# Reading the interface between a nanobody and a transposase

The starting design is a 122-residue nanobody (VHH) that rests against a mostly helical surface of a transposase from Bacillota. The target sequence may cover just one domain of that protein.

Target: RCLVHIQRNICAKVRVSDRKEVANEFKEVYRSKSKEEAVTSLKKFIDKWKHKYPSMVKSLSNNDYLFTFYDYPESV

Starting design: QVQLVESGGGSVQAGGSLRLSCAASGSIEGAEGVGWYRQAPGKQRELVAAIIKRGRLIYADFVKGRFTISRDNAKNTVYLQMNSLKPEDTAVYYCKAEFFDVDSDELFKNYWGQGTQVTVSS

Folding the sequences together gives this model.
């Protein structure tokens, strides 16, 4: 549910032709099995799309649902 | 850079209460999340409670309404009111503040306090 809200906000700032790719790649952040994996995947996502969609990338800082990372166990 | 100092830990009897404080050296108003974790000997550190952006509160299931997290932004301080304490709550309690910056190499900056011991005797 939180993922659906995040993906909707992201896709609103992305051209239709890129929406499926962007949404699928962001889903990998949410599917990660540890916070470290999630952060690595998020960094890759940001680096890939930052120059094409800077507004979308900046919006990640304001999204309440991004911090579902608190659902990940602390592995170290 | 933020430094966190916990206080308010100690020993209490089961059923008792303690109030933990976490004083931050700078503003925590912009933090993506601020909250409390605990670690008992031989166990993994686990989330107890957090305040995330826009004031949303997160509690672990084991809290069951016994603990309340709150924040005083003017004092840069986060509180954990712990009521109806059980021996199972015995642990070191850590304050954590997390900041997110899409432009930083690390994305997330995590600041941890040194921890404060809570001991609940039966």
């Amino acid at each position: 549910r939180c993922l659906v809200h995040i993906q909707r906000n992201i896709c609103a700032k992305v051209r239709v032709s890129d929406r499926k790719e962007v949404a699928n790649e962001f889903k990998e952040v949410y599917r990660s099995k540890s916070k470290e994996e999630a952060v690595t995947s998020l960094k890759k996502f940001i680096d890939k799309w930052k120059h094409k969609y800077p507004s979308m990338v900046k919006s990640l800082s304001n999204n309440d649902y991004l911090f579902t990372f608190y659902d990940y166990p602390e592995s170290v | 850079q933020v430094q966190l100092v916990e206080s308010g830990g100690g020993s209490v009897q089961a059923g008792g209460s303690l109030r933990l404080s976490c004083a931050a050296s700078g503003s925590i108003e912009g933090a993506e999340g601020v909250g409390w974790y605990r670690q008992a000997p031989g166990k993994q550190r686990e989330l107890v409670a957090a305040i995330i952006k826009r004031g949303r509160l997160i509690y672990a299931d084991f809290v069951k309404g016994r603990f309340t997290i709150s924040r005083d932004n003017a004092k840069n301080t986060v509180y954990l009111q712990m009521n109806s304490l059980k021996p199972e709550d015995t642990a070191v309690y850590y304050c954590k503040a997390e900041f997110f910056d899409v432009d930083s190499d690390e994305l997330f900056k995590n600041y941890w306090g040194q921890g404060t011991q809570v001991t609940v005797s039966s």

Every structure and change in binding described here is a computer prediction, not a measurement. Numbering runs sequentially along each chain, with no antibody scheme, and residues belong to the binder unless marked as the target's.

CDR3 makes most of the initial contacts. F100, V102, L107 and F108 cover a largely hydrophobic patch that includes target V39, L42, I46, V57, L60, L66 and F67. Around it, K96 pairs with target E74, E98 with target K35, and D103 with target K50 and K58. In CDR2, I52 lies against target Y70 and R54 forms a salt bridge with target D64.

Each candidate is compared with the parent sequence, the best design up to that point.

## The CDR loops and the hydrophobic patch

What does E32V do in CDR1?

Result: Predicted affinity is essentially unchanged, and the parent sequence stays. E32 only grazes target S61 and F67, whereas valine packs against that F67. The binder also shifts, with I52 leaving target Y70 for Y72, so gains and losses may cancel.

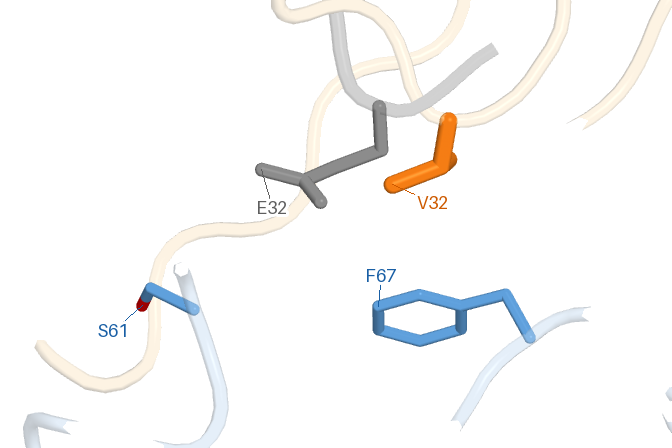
E32V beside target S61 and F67, with the old side chain gray, the new one orange and target residues blue. Each close-up shows one of several predicted models, with close polar atoms joined by dashes; the text follows the consensus of the predictions, so the two can differ.

How does G33K/R54P/E98D fare, with a mutation in each CDR?

Result: Predicted affinity decreases sharply, and no reliable pose emerges. G33 has no steady target contact, but R54 pairs with target D64 and E98 with target K35. Proline removes the former charge, aspartate shortens the reach of the latter, and lysine adds bulk at 33. Their effects cannot be separated.

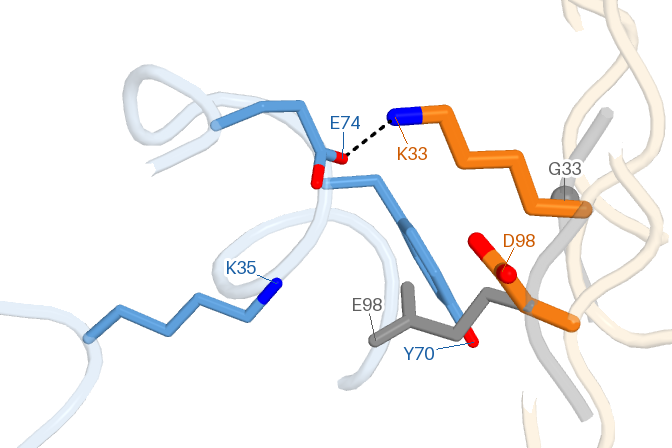
E98D and G33K with target K35, Y70 and E74.

What happens with F100W in CDR3?

Result: There is a large decrease in predicted affinity. F100 nestles among target L42, L60, S61 and L66, while the tryptophan candidate cannot be placed with confidence. The site may be too closely fitted to phenylalanine to accept a bigger ring.

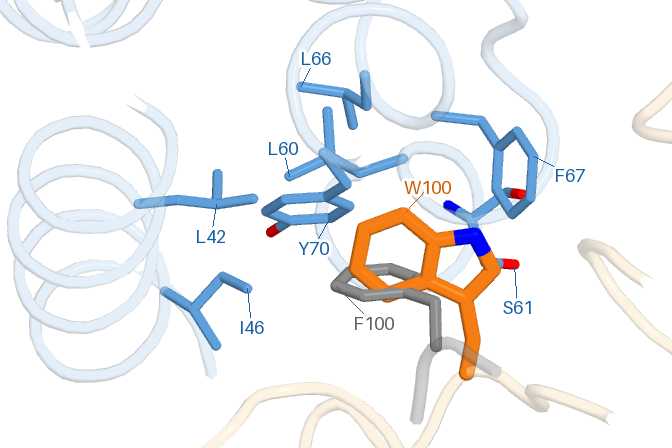
F100W among target L42, I46, L60, S61, L66, F67 and Y70.

And L107R, further along CDR3?

Result: Predicted affinity decreases steeply, again without a trustworthy pose. L107 lies against target L42, K43 and I46. Arginine would bring a positive charge to a greasy surface bordered by lysine, a likely mismatch.

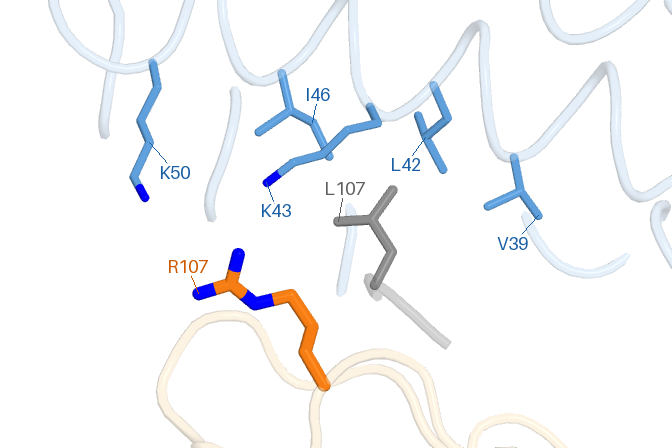
L107R laid onto the parent's pose, with target V39, L42, K43, I46 and K50.

What is the effect of R56V/K96Y/L107F?

Result: Predicted affinity decreases, and the binder's placement is uncertain. R56 only brushes target D64 and Y65. Tyrosine cannot keep K96's salt bridge to target E74, and phenylalanine changes the shape that meets target L42, K43 and I46. No single mutation can be blamed.

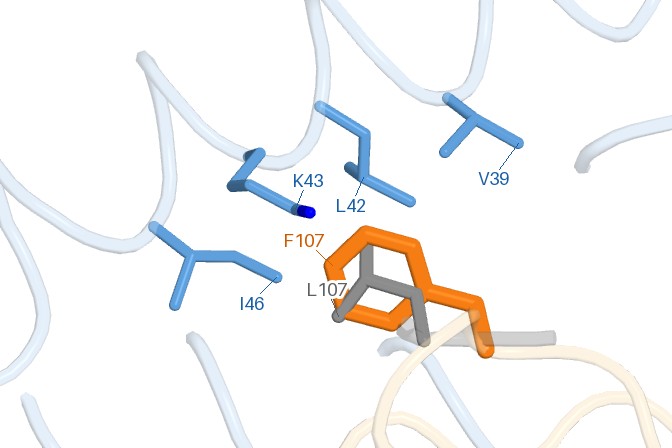
L107F beside target V39, L42, K43 and I46.

## Around target F67, Y70 and D71

How does L57T/E98L/N110D compare?

Result: Predicted affinity increases, and this candidate becomes the parent sequence. Position 98 trades its salt bridge to target K35 for leucine packing on target F67 and Y70. Position 110 moves from a glancing contact with target K35 to one with Y70, while 57 makes no steady contact either way. The pose shifts, and framework Y37 gains a hydrogen bond to target D71. Covering the aromatic rings with leucine is a plausible benefit, but the credit belongs to the set.

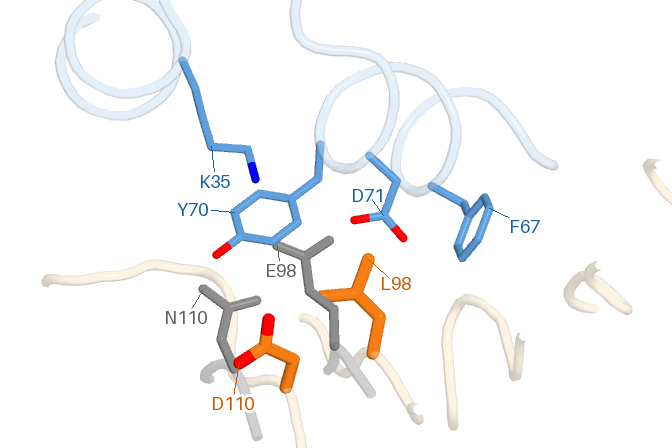
E98L and N110D with target K35, F67, Y70 and D71.

What does I52Y do in CDR2?

Result: The candidate shows an increase in predicted affinity and is carried forward. In the shifted pose, I52 touches target D64 and F67. Tyrosine keeps those contacts, extends to target T68 and D71, and hydrogen-bonds to that aspartate. A ring tipped with a hydroxyl seems to suit this border between aromatic and acidic surface.

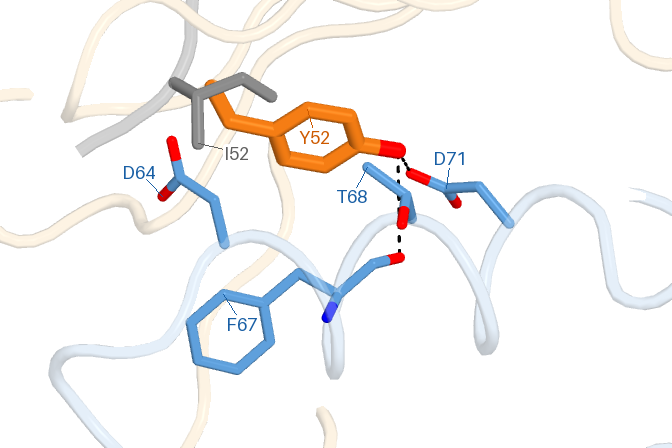
I52Y with target D64, F67, T68 and D71.

What comes of E32W/K96P/F108Y?

Result: Predicted affinity decreases greatly, with no dependable pose. In the parent sequence, E32 rests on target F67, K96 pairs with target D71, and F108 packs against target V39, L42, F67 and Y70. Added bulk at 32, proline in place of the charge at 96, or a hydroxyl in the hydrophobic contact at 108 could each contribute.

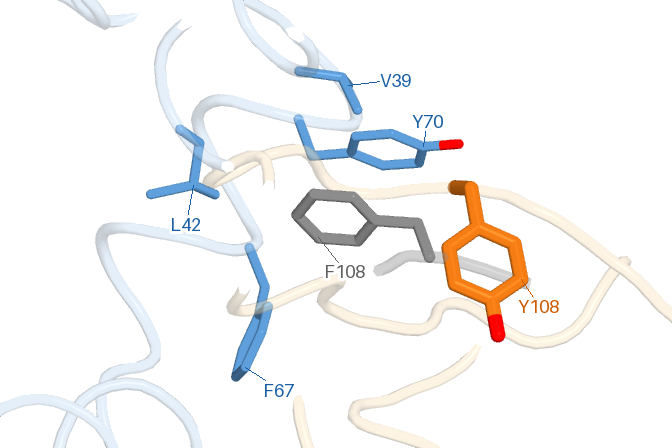
F108Y laid onto the parent's pose, with target V39, L42, F67 and Y70.

## CDR3 side chains at the center and rim

How does L107P fare?

Result: A large decrease in predicted affinity follows. Proline still touches target K43 but loses leucine's contacts with target L42 and I46, and it also constrains the backbone. Together with L107R, this suggests the site needs a nonpolar side chain with leucine's reach.

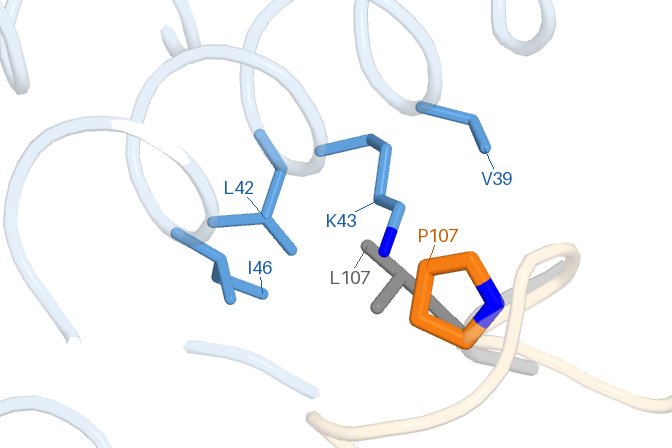
L107P beside target V39, L42, K43 and I46.

What about K96R?

Result: Predicted affinity decreases. Lysine forms a salt bridge with target D71, whereas arginine loses it and merely skims target Y70. Some CDR2 contacts disappear as well. The charge is the same, so the geometry of the pairing probably matters.

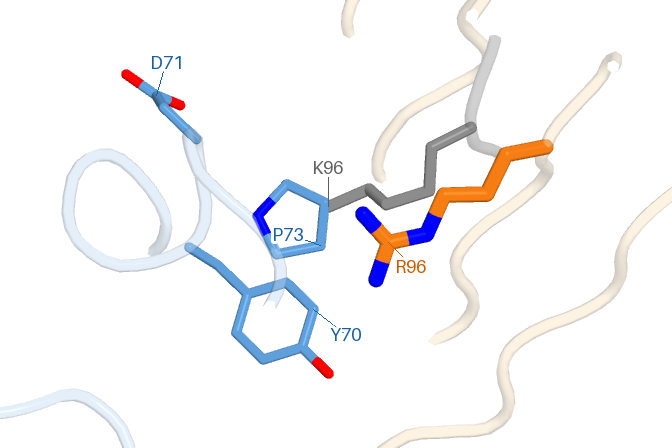
K96R with target Y70, D71 and P73.

What does D110S change?

Result: The mutation brings a decrease in predicted affinity. In the current parent sequence D110 hydrogen-bonds to target Y70, which the shorter, neutral serine hardly reaches. Losing a good acceptor for the tyrosine hydroxyl is a likely cause, though CDR2 contacts also rearrange.

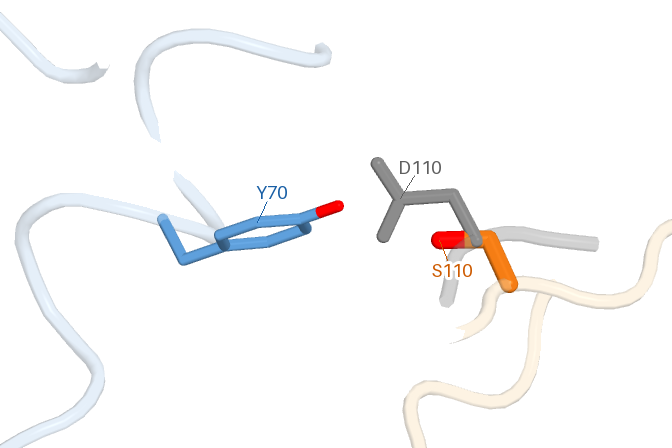
D110S beside target Y70.

What happens with F100Y?

Result: Predicted affinity decreases by a wide margin. F100 here packs against target L60, S61, L66 and F67, and tyrosine retains only target S61 and F67. Hydrogen bonds from Y37, R56 and D110 also vanish. Like tryptophan, tyrosine is larger and more polar than phenylalanine, which may keep it from settling against the leucines.

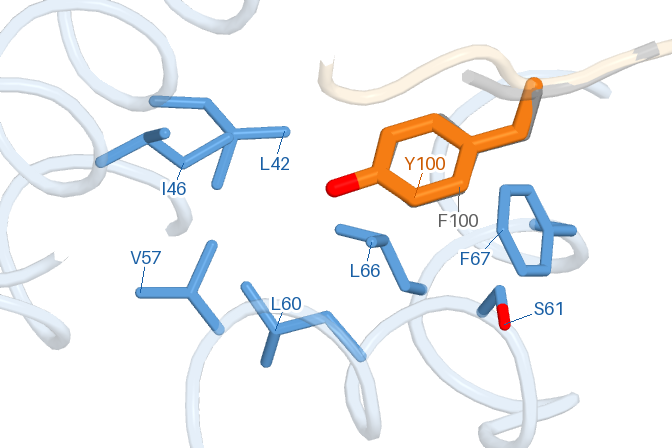
F100Y among target L42, I46, V57, L60, S61, L66 and F67.

And L98D?

Result: The decrease in predicted affinity is large, and no convincing pose is found. L98 covers target F67 and Y70. Aspartate would replace that packing with a short, charged group near the acidic target D71, which probably suits neither the rings nor their neighbor.

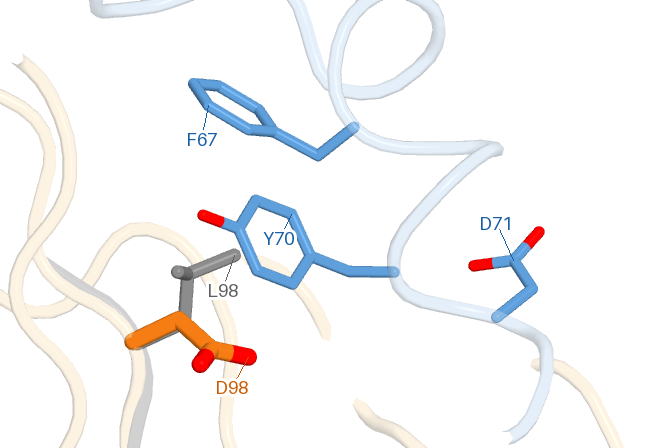
L98D with target F67, Y70 and D71.

## CDR1 and CDR2 along target S61 to D71

What is the effect of K53R?

Result: Predicted affinity increases, making this the new parent sequence. Lysine and arginine alike make only faint contact with target D64. Elsewhere, L107 gains target V39, E32 comes close to the like-charged target D64, and Y37 and R56 lose hydrogen bonds. These contacts do not explain the gain.

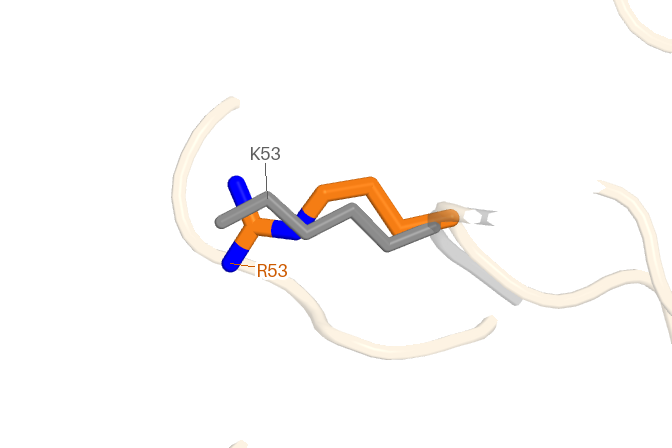
K53R, with no target residue close enough to be drawn.

How does E32L fare?

Result: Predicted affinity decreases strongly. Leucine removes the acid near target D64 and packs against target S61 and F67, which looks favorable locally. However, Y52 loses target F67, and R54 loses hydrogen bonds to target S61 and N62. Leucine's size may disturb the neighboring CDR2.

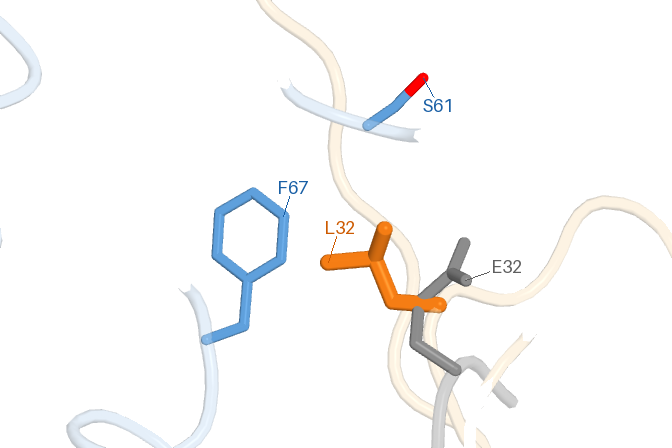
E32L beside target S61 and F67.

What does E32V do in this parent sequence?

Result: This time predicted affinity increases, and the mutation is kept. Valine also removes the acid and touches target S61 and F67, but Y52 stays on that F67, though it gives up packing on target T68 and D71. Framework Y37 and L47 gain contacts with target D71. Valine may fit where leucine crowds. Since E32V is neutral in the starting design, its benefit apparently depends on the mutations and pose adopted since.

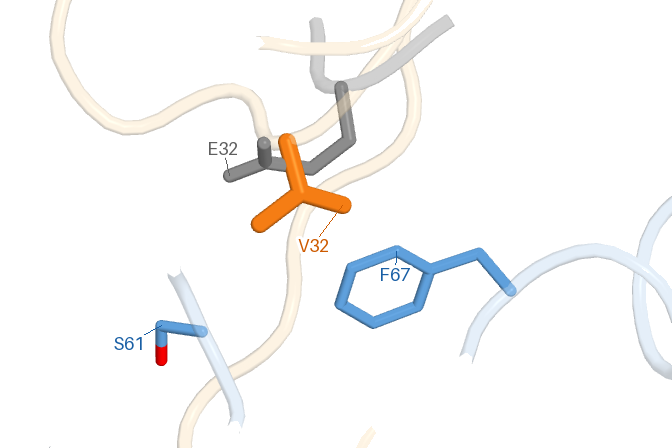
E32V beside target S61 and F67.

What comes of R53T?

Result: There is a decrease in predicted affinity. With V32 present, R53 hydrogen-bonds to the backbone of target S61 and to target N62. Threonine keeps only the bond from its own backbone to target D64, and Y37 and L47 lose target D71. The shorter side chain probably cannot span the gap.

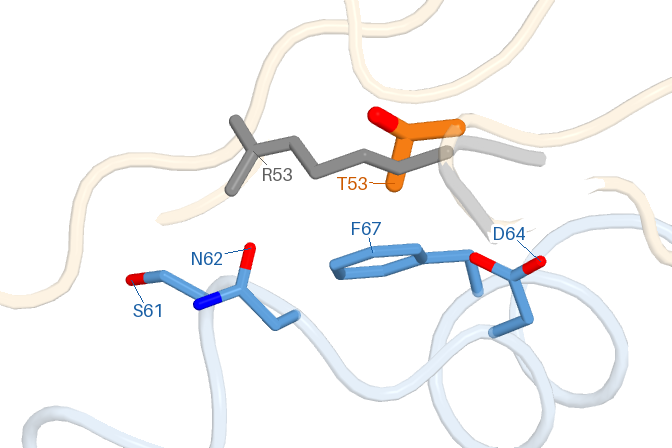
R53T with target S61, N62, D64 and F67.

How does Y52E compare?

Result: Predicted affinity decreases heavily. Y52 packs on target D64 and F67 and hydrogen-bonds to target D71. Glutamate still touches target F67 and finds a hydrogen bond to target T68, but loses both aspartates. Removing the ring and placing a negative charge between acidic residues probably outweighs the new bond.

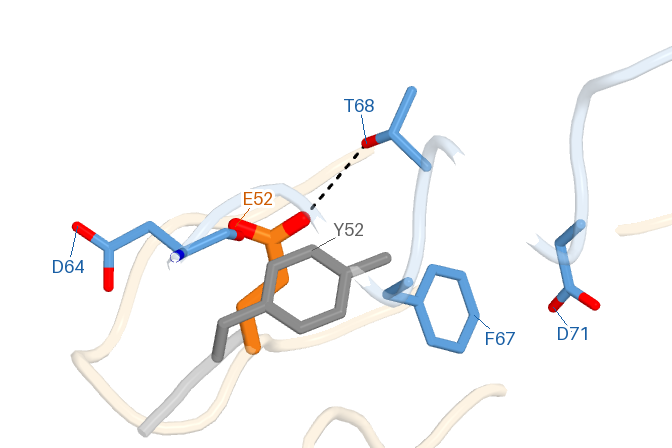
Y52E with target D64, F67, T68 and D71.

## The whole interface

The best design overall carries E32V/I52Y/K53R/L57T/E98L/N110D. Its predicted affinity shows a large increase over the start, and its interface is modelled with confidence.

Final design: QVQLVESGGGSVQAGGSLRLSCAASGSIEGAVGVGWYRQAPGKQRELVAAIYRRGRTIYADFVKGRFTISRDNAKNTVYLQMNSLKPEDTAVYYCKALFFDVDSDELFKDYWGQGTQVTVSS

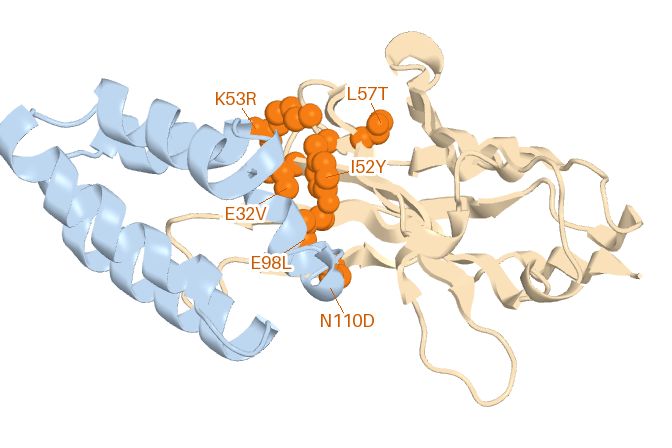
The whole final complex, with the target pale blue, the binder pale orange and side chains that differ from the start as orange spheres.

The predictions favor a closely fitted, nonpolar CDR3 over the target's hydrophobic patch. That means phenylalanine at 100 against target L60, L66 and F67, leucine at 107 on target L42 and I46, and leucine at 98 on target F67 and Y70. V102 and F108 complete this surface, though neither is tested alone.

At the rim, they favor polar groups with the right reach: Y52 and K96 for target D71, D110 for target Y70, and R53 for target S61 and N62. The backbone of residues 53 to 56 also bonds to target D64, and framework Y37 and L47 meet target D71. In this setting, position 32 does best with a compact valine against target F67.

The predictions argue against larger or more polar rings at 100, arginine or proline at 107, acids at 52 or 98, leucine at 32, and shorter side chains such as threonine at 53 or serine at 110. Even arginine for lysine at 96 lowers predicted affinity, so shape appears to matter here as well as chemical class.